# A minibinder along the strand edge of an acetyltransferase

A tryptophan on a strand of this GCN5-related N-acetyltransferase from Cyanophyceae lies where two parts of a 67-residue minibinder meet. Leucines reach it from the binder's first strand, and phenylalanines and an isoleucine from its first helix. All structures and binding outcomes here are in silico predictions, not measurements.

The target: MVLTYQELFPHQDFSHLDSTVQQYLSSDTPLWWVKEEGENNKGGENAPPIACLWAGNAIDQISGNRHAHIFLLYVVPEHRRWGIGKALMHHLENWAGQRGDRQIGLQVFASNAPALNLYQQLGYQTQSLWMVKPLS

The starting binder: RFKIYESWLSLARYTDPDGRSYLIIVITVDAKDKEFSEEKFEIILEFFREYAKKNGEEPILIIVYRN

That tryptophan is the target's W54. The binder's first strand pairs, backbone to backbone, with target residues T29 to E37, while its helix covers a largely hydrophobic surface that includes the target's L31, W33, L72 and Y74. Each step makes one mutation in the running best, initially the starting binder.

## The helix and the loop before it

What happens when a helix isoleucine becomes tyrosine, I43Y? Predicted binding is essentially unchanged. The tyrosine keeps the isoleucine's contacts with the target's A51, C52 and Y74, reaches target Y5 and P49, and adds hydrogen bonds. Binder I44 meanwhile leaves target W54, which may offset the gains. The isoleucine stays.

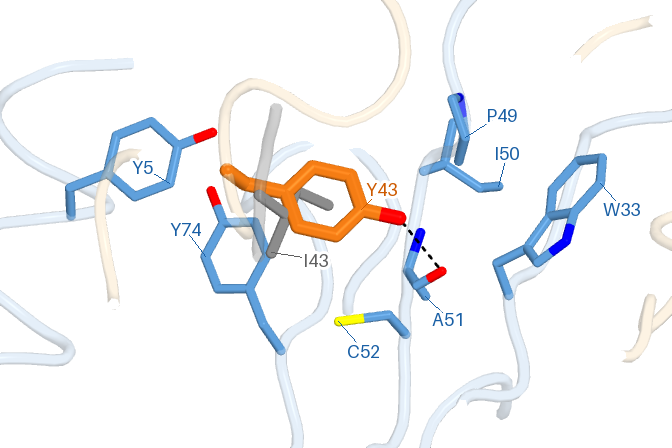
I43Y, with the old side chain in gray, the new one in orange and target residues, including A51, C52 and Y74, in blue. Dashes in these pictures mark polar contacts in a single prediction; the text counts only contacts that most of the models share.

How does a proline fare in the preceding loop, as E35P? It leaves predicted binding about where it was and is not kept. The glutamate only grazes the target's E45 and N46, and the proline has no lasting partner, so little seems to be at stake.

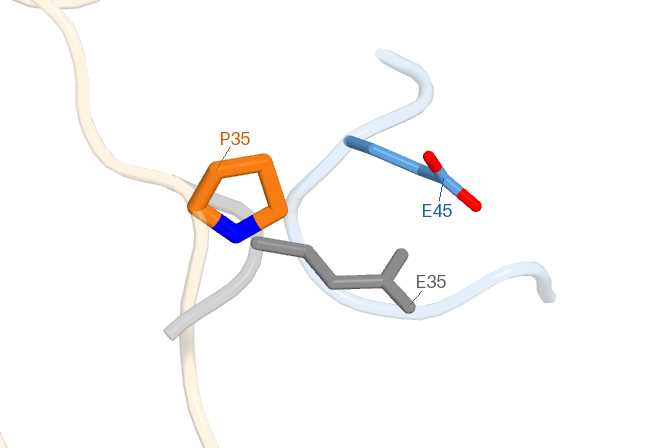
E35P near the target's E45.

## The paired strand and the helix face

What does a ring do on the first strand, with L9F? It is predicted to destabilize the complex. Like leucine, phenylalanine hydrogen-bonds through its backbone to target T29 and rests against target L31 and W54. However, binder L11 and I44 both lose W54, suggesting that the bulkier side chain crowds its neighbors away.

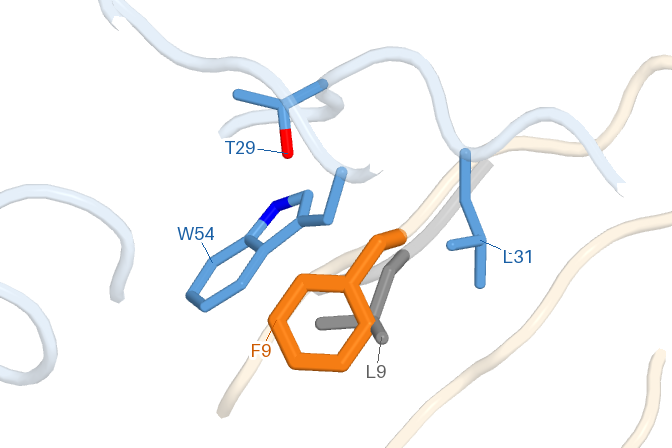
L9F with the target's T29, L31 and W54.

And taking a ring out of the helix, with F41I? Predicted binding holds roughly steady. Isoleucine keeps the contact with target W33 but gives up target L31. The binder shifts, bringing its Y14 against the target's H16 and L17 while its Y51 loses a hydrogen bond to target D18. Gains and losses may balance, and F41 remains.

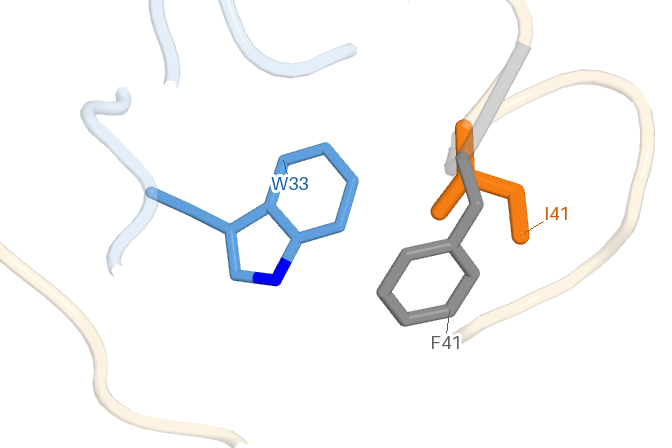
F41I beside the target's W33.

Does a hydroxyl near the start of the strand, F2Y, make a difference? Predicted binding is about the same, so the running best stands. Tyrosine loses the target's A87 but still lies against its V34 and I84, which appears to be enough at this hydrophobic patch.

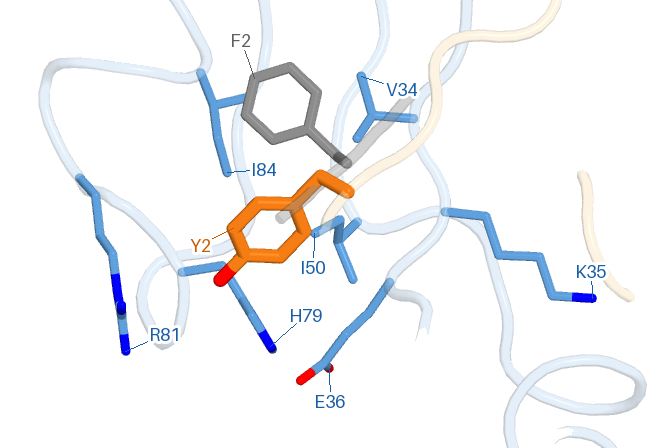
F2Y among target residues including V34, E36 and I84.

What follows when F48R puts a charge on the helix face? Predicted binding is reduced. Phenylalanine leans on the target's W54, whereas arginine finds no consistent partner. The binder moves, and its I44 loses W54 too, while its L11 and F47 lose target V21 and L17, respectively. A flexible, charged side chain is probably a poor fit for this nonpolar cluster.

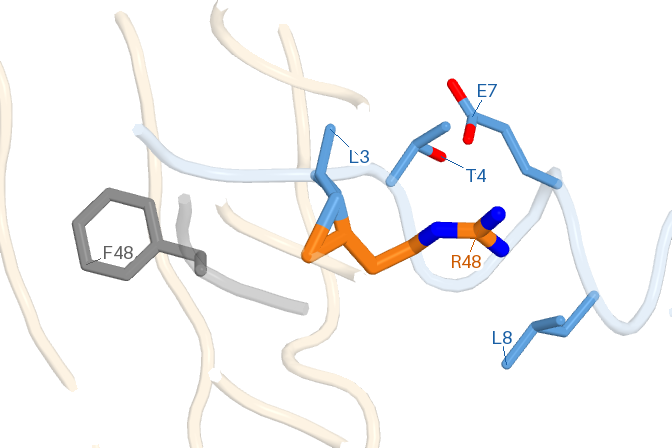
F48R with the target's L3, T4, E7 and L8.

## Side chains along the first strand

How about shortening a mid-strand glutamate to serine, E6S? This is predicted to stabilize the complex, and it becomes the running best. Glutamate lies against the target's W32, while serine only brushes that residue and target L31. Less contact can be useful: holding a carboxylate against an aromatic surface may cost hydration without offering a charge partner in return.

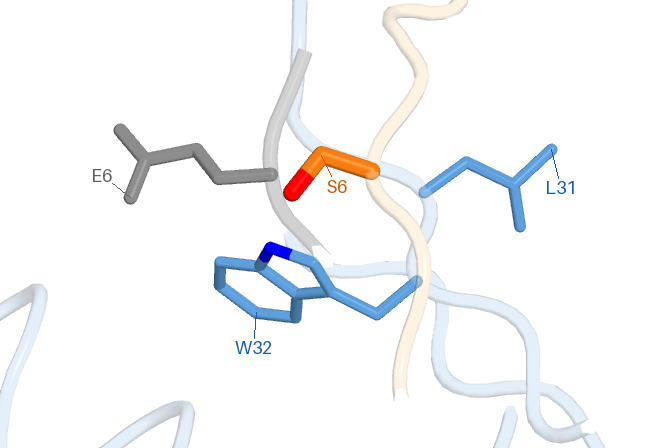
E6S next to the target's L31 and W32.

With S6 in place, what comes of L11F? Predicted binding is reduced. Leucine touches target W54 and makes a backbone hydrogen bond to target S26. Phenylalanine keeps W54 and adds the target's V21, Y24 and L25, but its backbone bonds to Y24 instead. That rearranged pairing may cost more than the extra surface provides.

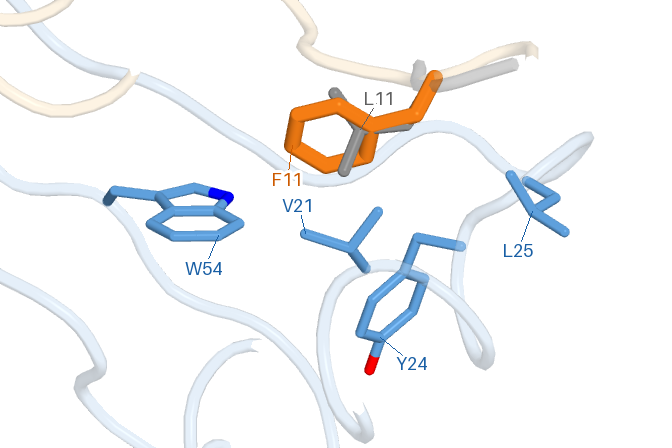
L11F with the target's V21, Y24, L25 and W54.

Can leucine stand in for phenylalanine in F2L? The swap is predicted to destabilize the complex. Leucine retains the target's V34 and I84 and trades its A87 for E36. Tyrosine also lost A87 without a penalty, so the missing aromatic ring is the likelier cause.

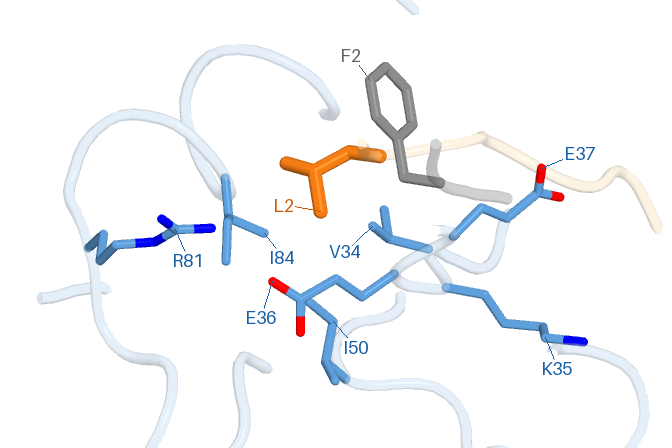
F2L among target residues including V34, E36 and I84.

What if the strand's tryptophan becomes threonine, W8T? Predicted binding is reduced. Tryptophan rests against D28 in a target loop, while threonine merely skims the target's T29 and L31. Threonine generally suits strands, but here it seems too short to cover that loop.

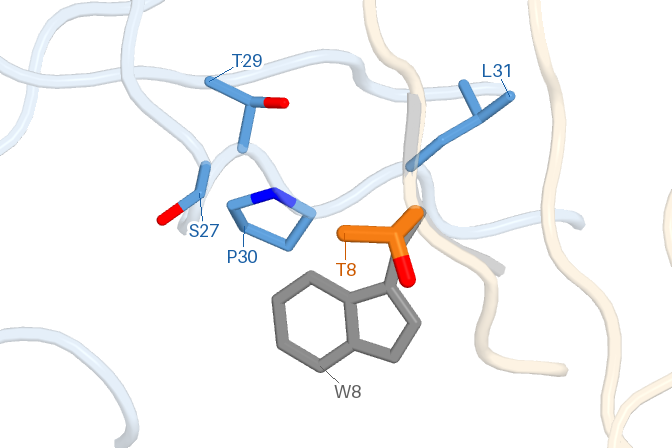
W8T with the target's S27, T29, P30 and L31.

## The helix and the neighboring strands

Does moving a side-chain branch matter, as in I43L? It does: the mutation is predicted to destabilize the complex. Leucine keeps the target's C52 and Y74 and exchanges its W33 for P49 and A51, while binder K40 loses target P49. Since the much larger tyrosine was tolerated, size is an unlikely cause, and the contacts offer no clear explanation.

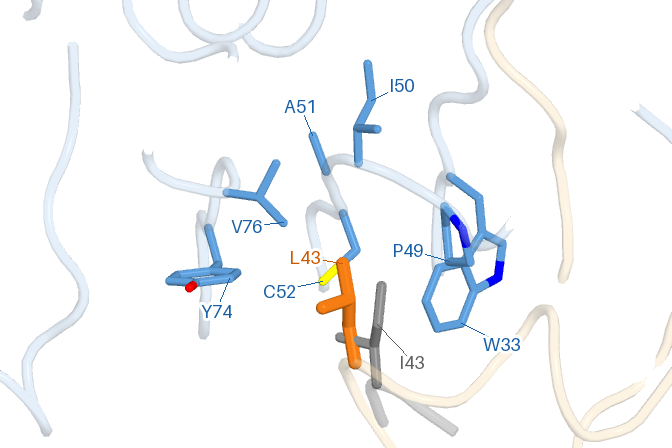
I43L among target residues including W33, P49, C52 and Y74.

What about trimming a carbon from the second strand, with I24V? Predicted binding is reduced. Isoleucine makes only glancing contact with the target's Y5, and valine has no persistent contact. So small a difference hardly explains the result, though packing within the binder could be involved.

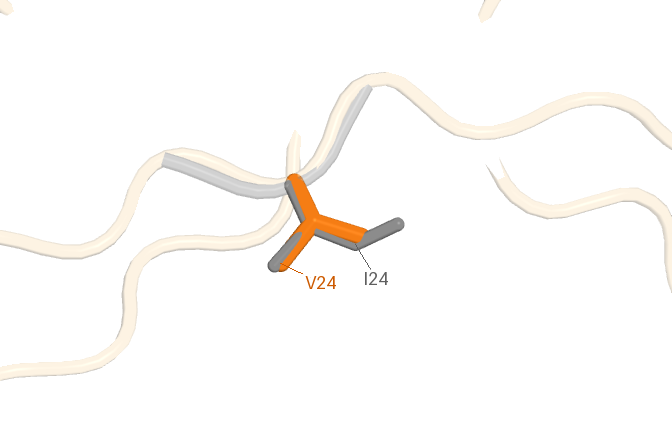
I24V, with no target residue close enough to be drawn.

How does the first strand take K3Y? The mutation is predicted to destabilize the complex. Both residues pair with the backbone of target K35 and lie alongside target E37, although binder K40 loses target P49. Removing a positive charge beside a glutamate is a plausible reason for the penalty.

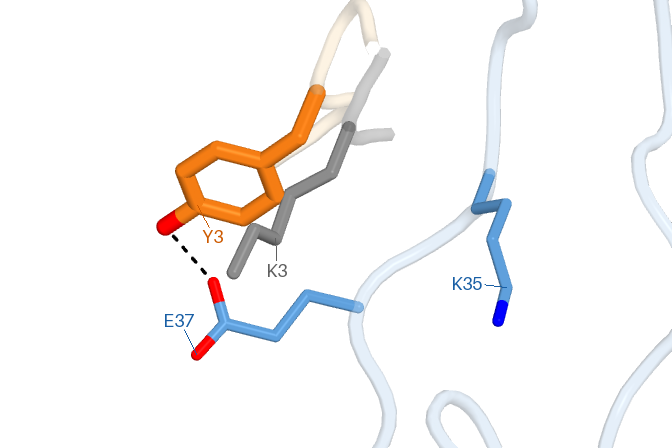
K3Y with the target's K35 and E37.

## The loop, the helix and the strand edge

What does F36V do in the loop before the helix? Predicted binding is improved, and V36 joins S6 in the running best. Phenylalanine has no stable hold on the target, but valine settles against target W33. Binder Y5 also gains W33, and binder F2 and I4 gain target W82 and A87, respectively. Some polar contacts go, including a salt bridge from binder E35 to target K35. The smaller residue may let the nonpolar surfaces seat more closely.

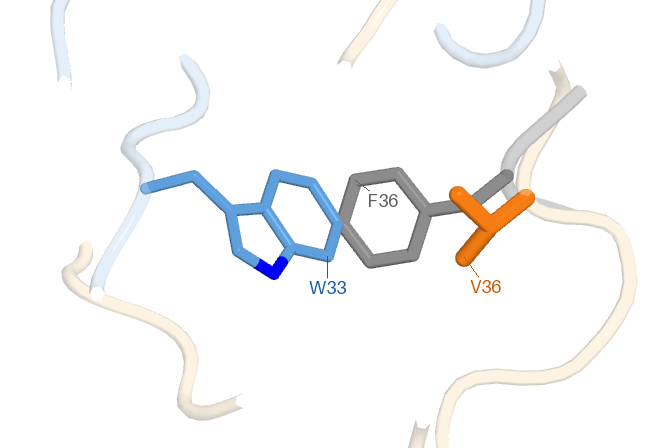
F36V beside the target's W33.

At the far end of the helix, what is the effect of Y51W? Predicted binding is effectively unchanged, and Y51 stays. Tyrosine meets the target's L17, D18 and V21 and hydrogen-bonds to D18, whereas tryptophan contacts target F14 instead. One set of contacts apparently serves about as well as the other.

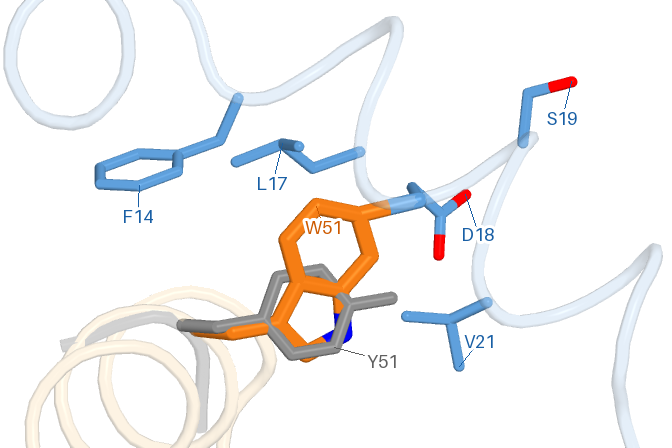
Y51W with target residues including F14, L17, D18 and V21.

Can tyrosine replace the strand's tryptophan, in W8Y? Predicted binding is much the same, and the mutation is not carried forward. Tyrosine preserves the contact with target D28 and adds target P30. Set beside W8T, this suggests that the position needs the reach of an aromatic side chain.

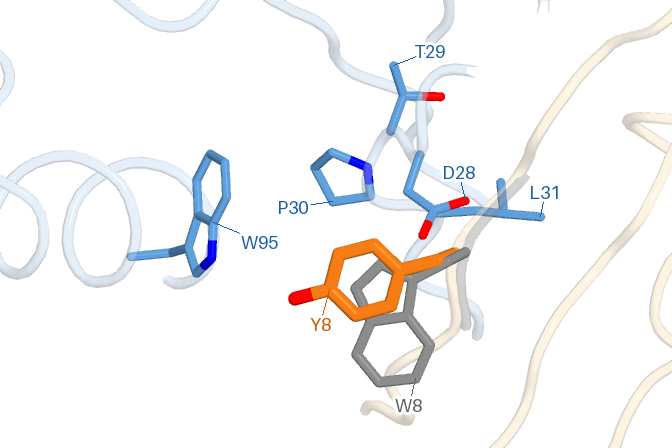
W8Y among target residues including D28 and P30.

What happens when K40D reverses a charge early in the helix? It is predicted to stabilize the complex, and the running best takes it on. Lysine touches target W33 and hydrogen-bonds to the backbone of target A47. Aspartate keeps W33 and replaces that bond with a salt bridge to target K35. Binder I43 gains target I50 and binder L11 loses target V21, but the complementary charge is the likeliest source of the benefit.

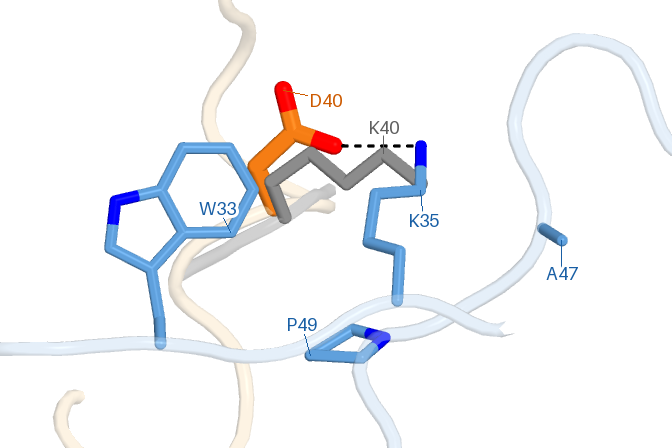
K40D with the target's W33, K35, A47 and P49.

Does the kind of positive side chain matter, in K3R? Predicted binding is about unchanged, so lysine remains. Arginine keeps both the backbone pairing with target K35 and the contact with target E37. Together with K3Y, this points to a preference for positive charge here.

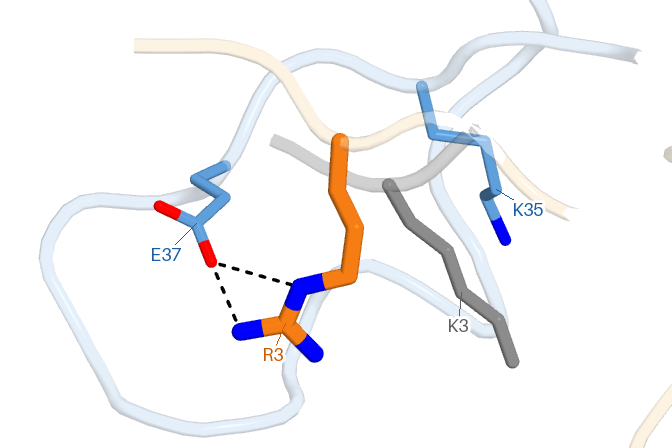
K3R with the target's K35 and E37.

How does tyrosine do on the strand's hydrophobic face, as L9Y? Predicted binding is sharply reduced. Tyrosine keeps leucine's contacts with the target's L31 and W54, spreads onto its T29, P30 and A55, and hydrogen-bonds to the A55 backbone. But binder S6 and S7 lose hydrogen bonds to target W32 and L31, respectively, and binder D40 comes off target W33. As with L9F, a ring seems to disturb its surroundings, and fitting in a hydroxyl may add to the cost.

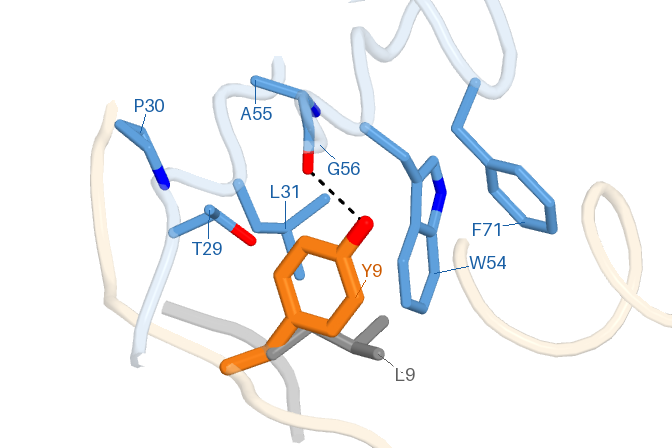
L9Y among target residues including T29, L31, W54 and A55.

## The whole interface

The best design overall is E6S+F36V+K40D, whose predicted binding is greatly improved over the start, with a confidently modelled interface.

Its sequence: RFKIYSSWLSLARYTDPDGRSYLIIVITVDAKDKEVSEEDFEIILEFFREYAKKNGEEPILIIVYRN

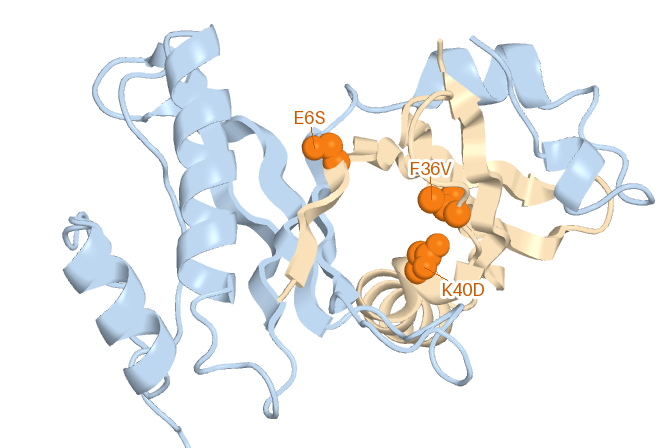
The final complex, with the target in pale blue, the binder in pale orange and the side chains of E6S+F36V+K40D as orange spheres.

The predictions favor a binder that pairs its strand with the target's T29 to E37 and covers target L31, W33 and W54 with nonpolar side chains. Around W54, they prefer leucine to the rings tried at binder positions 9 and 11, and phenylalanine to arginine at 48. They also favor aromatics at binder positions 2 and 8, isoleucine at 24, and isoleucine or tyrosine over leucine at 43. Binder positions 35, 41 and 51 each tolerate the one alternative tried.

Around that core, predicted binding is best with matched charges: lysine or arginine at binder position 3 beside target E37, and aspartate at binder position 40 facing target K35. A small, neutral serine suits binder position 6 next to target W32, and a compact valine suits binder position 36 against target W33. The predictions argue against putting a charge into the W54 cluster, removing the strand's rings at 2 and 8, or adding bulk merely to touch more of the target.